The site on bacterial thymidylate synthase considered here is a mostly polar surface, with lysines, arginines and an aspartate set among exposed backbone and small nonpolar patches. A binder has to strip water from these groups and give them suitable partners in return. All structures and outcomes below come from computational models assessed at the interface, not from experiments.

Target sequence: MEVTNLLVFTERKQLREWFEKYHLSEKCCWVACNRSKTPKPDTLPYIEIVEEALCFGWIDSMVKKLSDGRLAQRLSPRKKGSHWTELNKERCRQLEERGLMTDSGRMALR

Starting minibinder: HFLYFFGENEEEVMEEVEDYKEFPEIIKELMEEADEEMRELLENQLEERKHYFIEELEEYFDSEEEVQLFIKLVLQ

This is the structural model for those sequences.
Amino acid sequence: MEVTNLLVFTERKQLREWFEKYHLSEKCCWVACNRSKTPKPDTLPYIEIVEEALCFGWIDSMVKKLSDGRLAQRLSPRKKGSHWTELNKERCRQLEERGLMTDSGRMALR
Amino acid sequence: HFLYFFGENEEEVMEEVEDYKEFPEIIKELMEEADEEMRELLENQLEERKHYFIEELEEYFDSEEEVQLFIKLVLQ
């Protein structure tokens, strides 16, 4: 599967705004991603990416290495009745306590 | 076995299979640079990906049983 239409965000709120607008209409997205502790330009930290996806009932469905050395993280909607790891259930509880969870994320949990 | 599952969706299904086969290798490479916290996240992602793969395949087959049979054949 080839990376297309890579989203390059420098702030977490930009991804939140993308989800608010598109999470019900888009089939997936690819986000420029950083998994190291060292900040990298033109990426978001993986933690922020996956937390936003959880808040809207999406999953980190694939990852690819780009030719420029960045990672592209694919995000996709969860299917009805999808499997949840215990780690991700706990992360959703924490996101609710932080006031970040949305109704779409709550519905995806069941 | 394969012939009974593929029909007109062969290319789409095989893209998912190739991604599923590639994913553990990408995770392994990322693990080499991961601290303990990121390792836990990578392991979690690997577990979720197995279930995601099955759930994506269910769009192309008539039953969970057919999906499981197909997975058995392609991952041997």

The 76-residue binder meets the target mainly through helices 2 and 3. Every change is made in the binder and compared with the working design, the best sequence so far.

## Step 1: Tyr52

Y52N lowers predicted affinity. The tyrosine on helix 3 lies against target Ile59, Ser61 and Ser76. Asparagine gives up that packing for a hydrogen bond to the backbone of target His83, which apparently does not repay the lost surface contact.

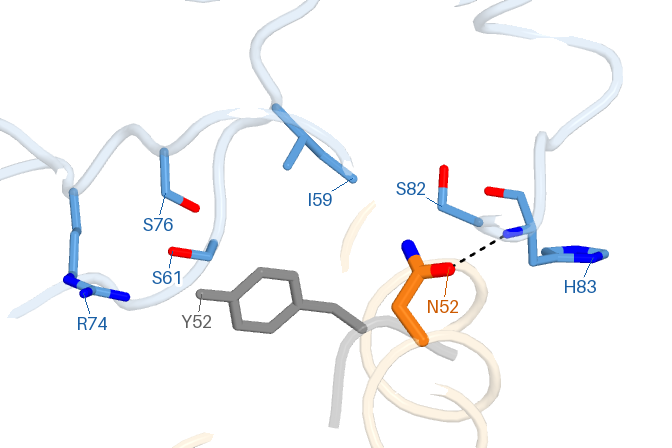
Y52N near target Ile59, Ser61, Ser76 and His83, with the old side chain gray, the new one orange and target residues blue. Dashes in these pictures mark polar contacts in a single prediction; the discussion ignores those that don't recur across predictions.

## Step 2: Asp19

D19I is disfavored by the calculation. Isoleucine on helix 2 still rests on target Met1 and Met62, but cannot reproduce the aspartate's salt bridge to Lys64 or its hydrogen bond to the Met1 backbone. Nonpolar contact alone seems a poor substitute.

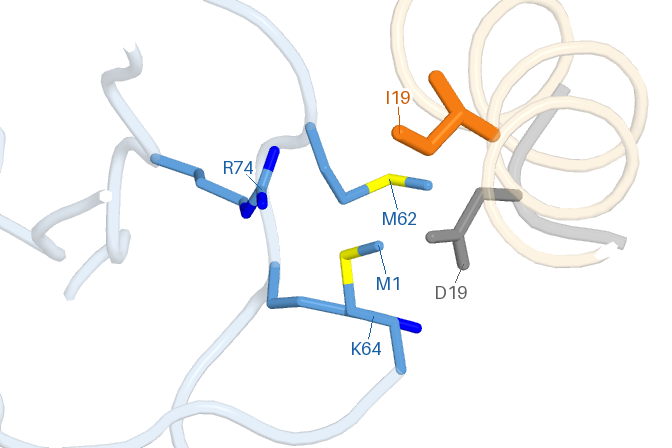
D19I beside target Met1, Met62 and Lys64.

## Step 3: Asn44

With N44L, predicted affinity falls sharply. The asparagine on helix 3 hydrogen-bonds to target Thr85 and Asn88 while touching Thr85 and Leu87. Leucine is similar in size and keeps the packing, so the missing amide hydrogen bonds are the likely cause.

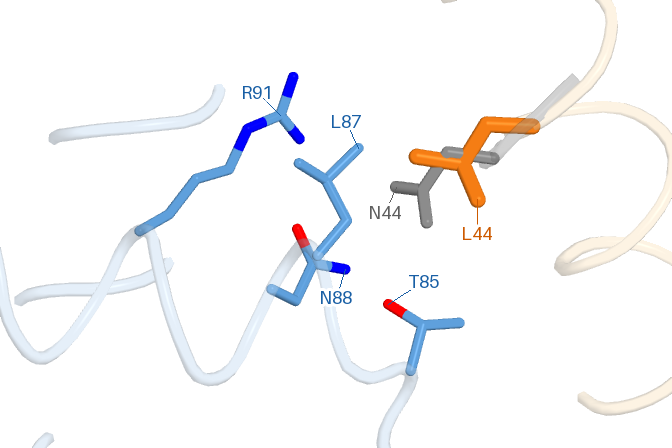
N44L with target Thr85, Leu87 and Asn88.

## Step 4: Glu48

E48Q raises predicted affinity and enters the working design. On helix 3, glutamine gives up a salt bridge to target Arg78 and contacts with Trp84 and Thr85. It keeps Ile59 and Asn88 as partners and gains hydrogen bonds to the side chain and backbone of target Asp60. An amide can donate hydrogen bonds where a carboxylate cannot, which probably suits this acidic neighbor.

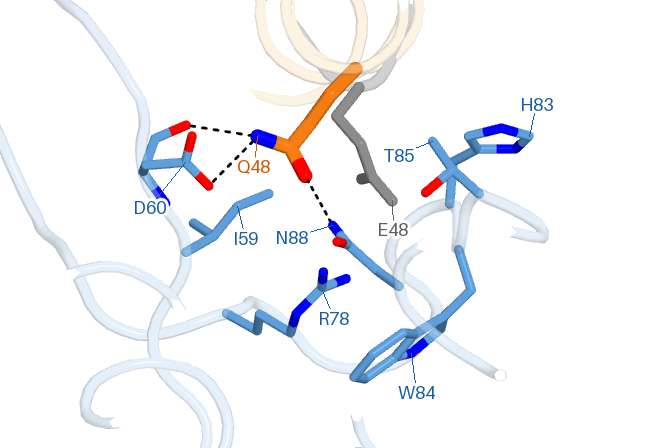
E48Q among target Ile59, Asp60, Arg78, Thr85 and Asn88.

## Step 5: Four glutamates

E16S+E37P+E40Y+E47D is predicted to be strongly deleterious. The shorter binder Asp47 only grazes target His83 and Thr85, where glutamate offers a hydrogen bond and packing. Binder Tyr40 keeps the contact with target Leu87, and positions 16 and 37 have little contact to lose, though proline may disturb helix 3. No single change can be blamed.

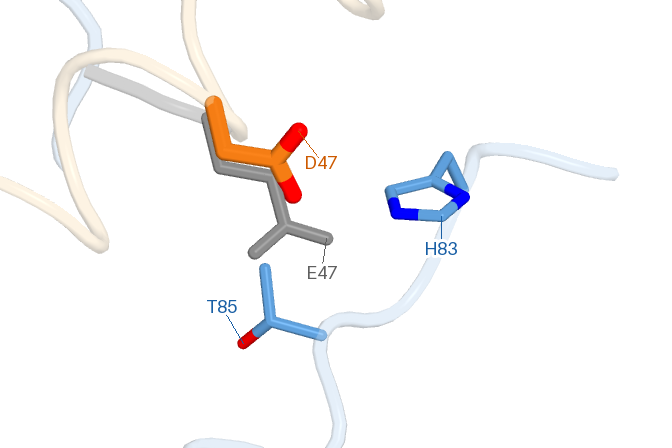
E47D next to target His83 and Thr85.

## Step 6: Phe23

The F23E variant is expected to be a weaker binder. Glutamate on helix 2 still touches target Met62 and Val63 and adds a hydrogen bond to the Val63 backbone. Placing a charge against nonpolar side chains may cost more than that bond returns, and binder Gln45 and Gln48 also lose hydrogen bonds to target Asp60.

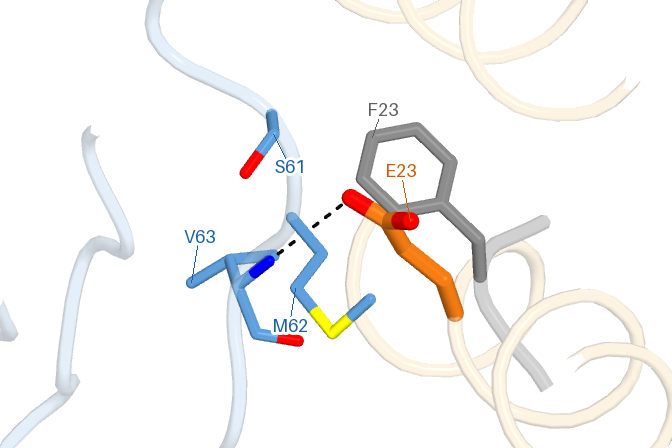
F23E alongside target Met62 and Val63.

## Step 7: Glu16

E16L is predicted to be neutral and is not kept. The glutamate on helix 2 only brushes target Met1, and leucine finds no lasting partner, so little seems to be at stake here.

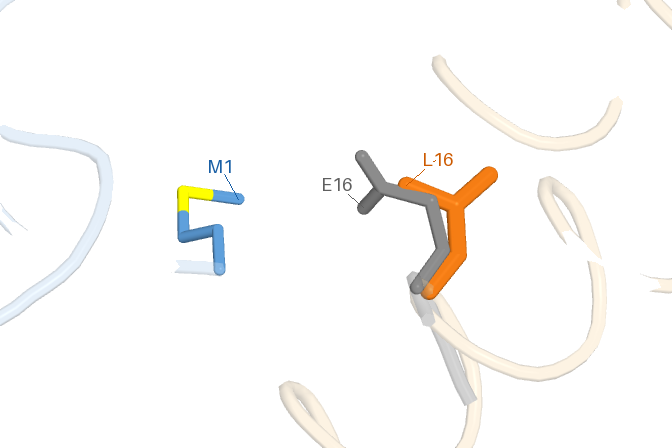
E16L near target Met1.

## Step 8: Positions 23, 51, 55 and 59

Predicted affinity is lower for F23L+H51Y+E55Q+E59Y. Binder Leu23 no longer reaches target Val63, and Tyr59 cannot keep the salt bridge to target Lys79. Binder Tyr51 stays against target His83, while Gln55 moves its hydrogen bond from the target backbone at His83 to that at Lys80. The lost packing and charge pair are plausible causes, but neither is isolated.

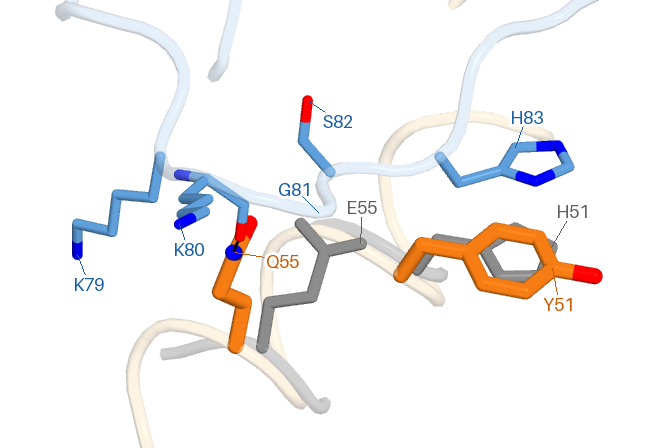
E55Q and H51Y with target Lys79, Lys80, Ser82 and His83.

## Step 9: Positions 23, 29, 40 and 59

F23L+E29N+E40N+E59S is heavily disfavored by the calculation. The binder cannot be placed reliably, so its new contacts are unknown. The changes remove the ring that covers target Met62 and Val63 and the acids that pair with target Lys65 and Lys79, perhaps loosening both helices at once.

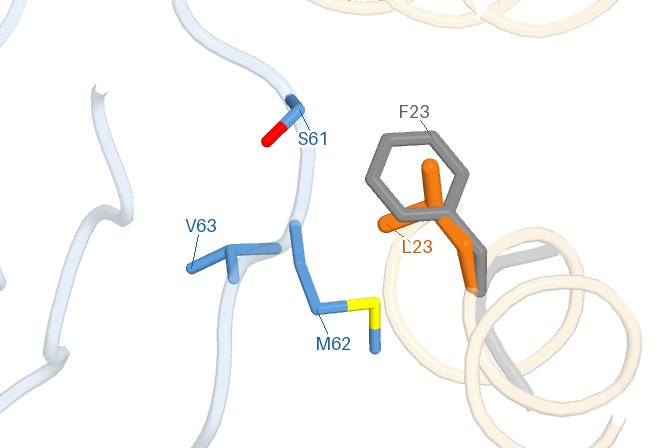
F23L with target Ser61, Met62 and Val63.

## Step 10: Positions 22, 29, 41 and 44

E22D+E29P+L41F+N44F gives far lower predicted affinity. Again the modelled complex is too uncertain to read contacts from. On chemical grounds, binder Phe44 cannot hydrogen-bond to target Thr85 and Asn88 as asparagine does, and Pro29 removes the partner of target Lys65 while possibly bending helix 2.

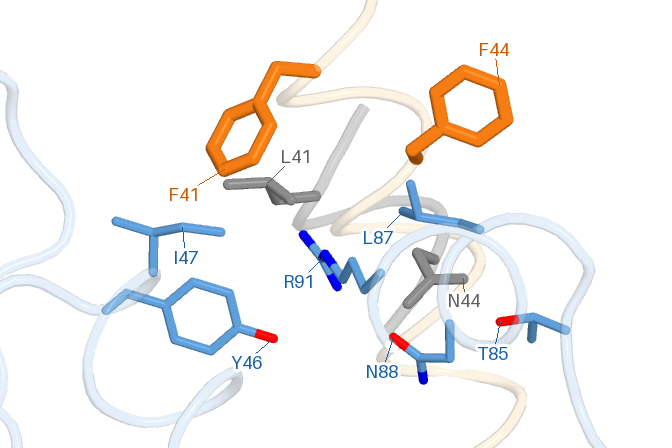
N44F and L41F with target Tyr46, Thr85, Leu87 and Asn88.

## Step 11: Positions 24, 41, 51 and 52

P24L+L41D+H51W+Y52L is predicted to be beneficial, and all four changes join E48Q in the working design. Binder Asp41 keeps leucine's contact with target Tyr46 and adds a salt bridge to Arg91. Binder Trp51 offers a larger ring to target His83, and Leu52 stays on target Ser61 without tyrosine's hydrogen bond to Arg74. Meanwhile, binder Gln48 trades its bonds to target Asp60 for the His83 backbone.

Binder Leu24 has no stable target contact, though replacing proline may steady helix 2. The new charge pair is an appealing explanation, but the credit belongs to the set.

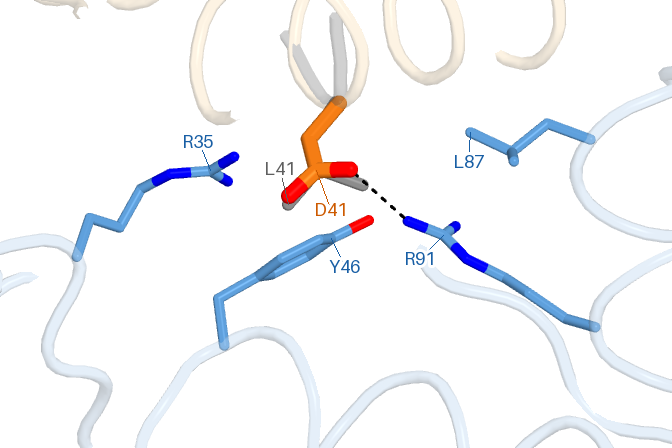
L41D beside target Tyr46 and Arg91.

## Step 12: Positions 22, 23, 41 and 48

Predicted affinity falls with E22Q+F23E+D41L+Q48N. Binder positions 22 and 41 lose their salt bridges to target Lys64 and Arg91. The shorter Asn48 still touches target Ile59 but misses Thr85 and the His83 backbone. F23E is already disfavored alone in step 6, so several losses may add up.

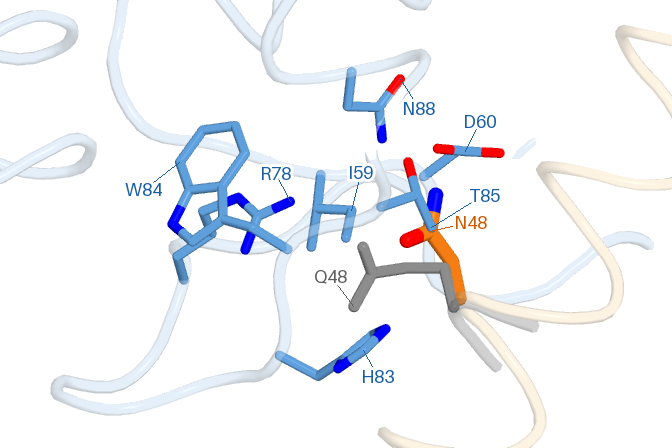
Q48N among target Ile59, His83 and Thr85.

## Step 13: Positions 45, 52, 55 and 59

Q45E+L52E+E55D+E59P leaves predicted affinity about level and is not carried forward. Binder Gln45 hydrogen-bonds to target Arg35, Asp60 and Gln73. Glutamate forms a salt bridge with Arg35 and a hydrogen bond with Tyr46, but sits near the negative Asp60. Binder Glu52 keeps touching target Ser61, while Asp55 and Pro59 disengage. Gains and losses may cancel, or this end of helix 3 may contribute little.

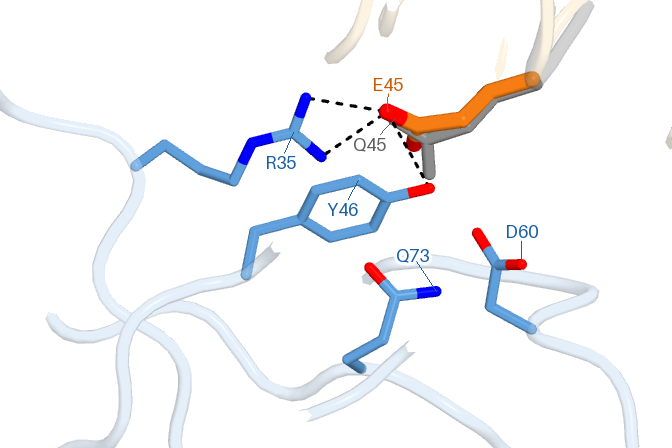
Q45E with target Arg35, Tyr46, Asp60 and Gln73.

## Step 14: Glu37

The calculation is indifferent to E37H, and the working design stays as it is. Neither side chain, early in helix 3, holds a steady contact with the target, which fits the lack of effect.

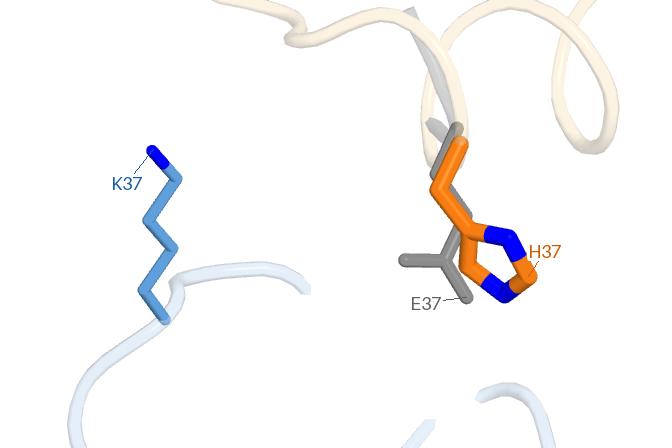
E37H with target Lys37.

## Step 15: Positions 15, 42, 47 and 55

E15D+L42E+E47W+E55N is expected to make a weaker binder. Its Glu42 turns a packing contact with target Arg35 into a salt bridge. However, binder Asp15 and Asn55 lose hydrogen bonds to the target backbone at Met1 and His83, and Trp47 lies against target His83 and Thr85 without glutamate's hydrogen bond. These losses seem to outweigh the new pair.

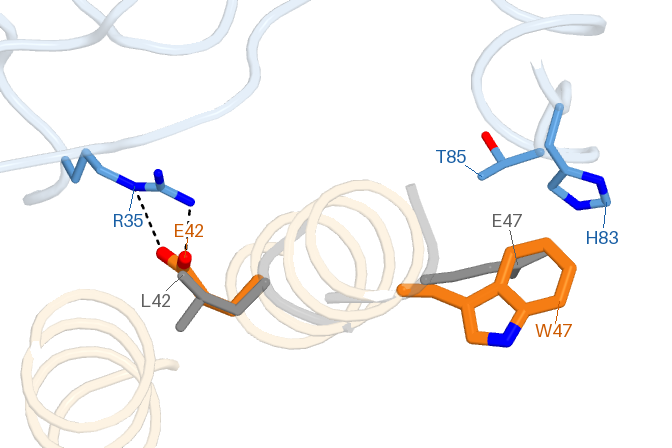
E47W and L42E near target Arg35, His83 and Thr85.

## Step 16: Positions 44, 45, 48 and 49

N44S+Q45D+Q48T+R49Q is predicted to be deleterious. Binder Ser44 keeps its bond to target Thr85 but loses Asn88, and Thr48 retains only target Ile59. Binder Asp45 pairs with target Arg35 while bringing like charge near Asp60, and Gln49 bonds to the target backbone at Asp60 instead of Ser61. Together, the shorter side chains probably thin out the central polar network.

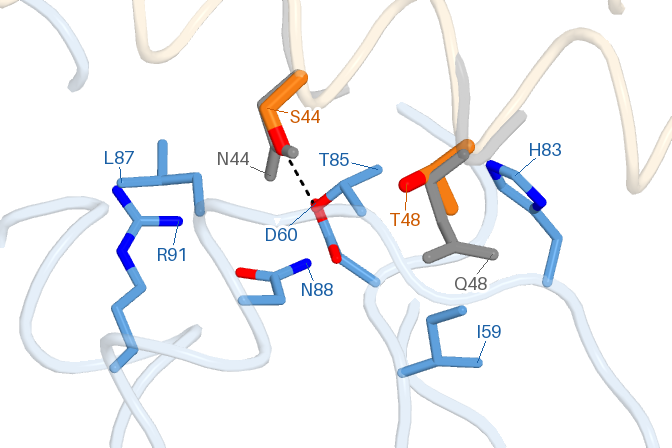
Q48T and N44S with target Ile59, Thr85, Leu87 and Asn88.

## What the predictions favor

The best design overall is the one from step 11, P24L+L41D+E48Q+H51W+Y52L, with much higher predicted affinity than the start.

Final sequence: HFLYFFGENEEEVMEEVEDYKEFLEIIKELMEEADEEMREDLENQLEQRKWLFIEELEEYFDSEEEVQLFIKLVLQ

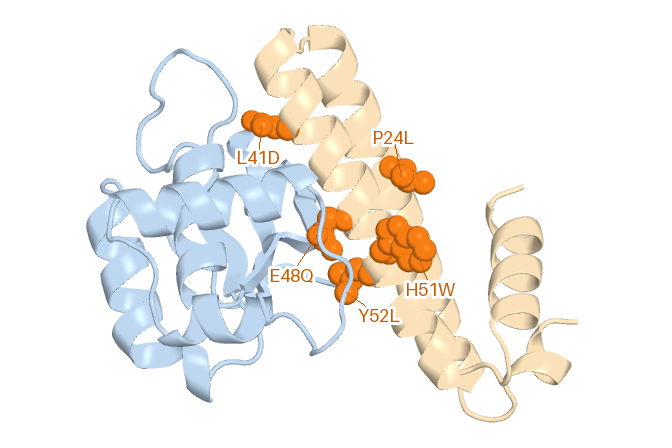
The final complex, with the target pale blue, the binder pale orange and side chains that differ from the start as orange spheres.

At the center of helix 3, the predictions favor neutral amides. The clearest cases are binder Asn44, facing target Thr85 and Asn88, and Gln48, near target Ile59 and Asp60. Binder Gln45 and Arg49 extend this network, although glutamate at 45 is tolerated in combination.

Around that center, the favored design sets acids against target bases: Glu22 with Lys64, Glu29 with Lys65, Asp35 with Lys37, Asp41 with Arg91 and Glu59 with Lys79, though none of these pairs is tested alone. Binder Asp19 is preferred to isoleucine beside target Met1. For packing, the models favor binder Phe23 on target Met62 and Val63, and are consistent with a ring at 51 against target His83 and a side chain at 52 that reaches target Ser61.

The predictions argue against nonpolar replacements at binder positions 19 and 44, negative charge at 23 or 48, asparagine at 52, and shortening the central polar side chains together.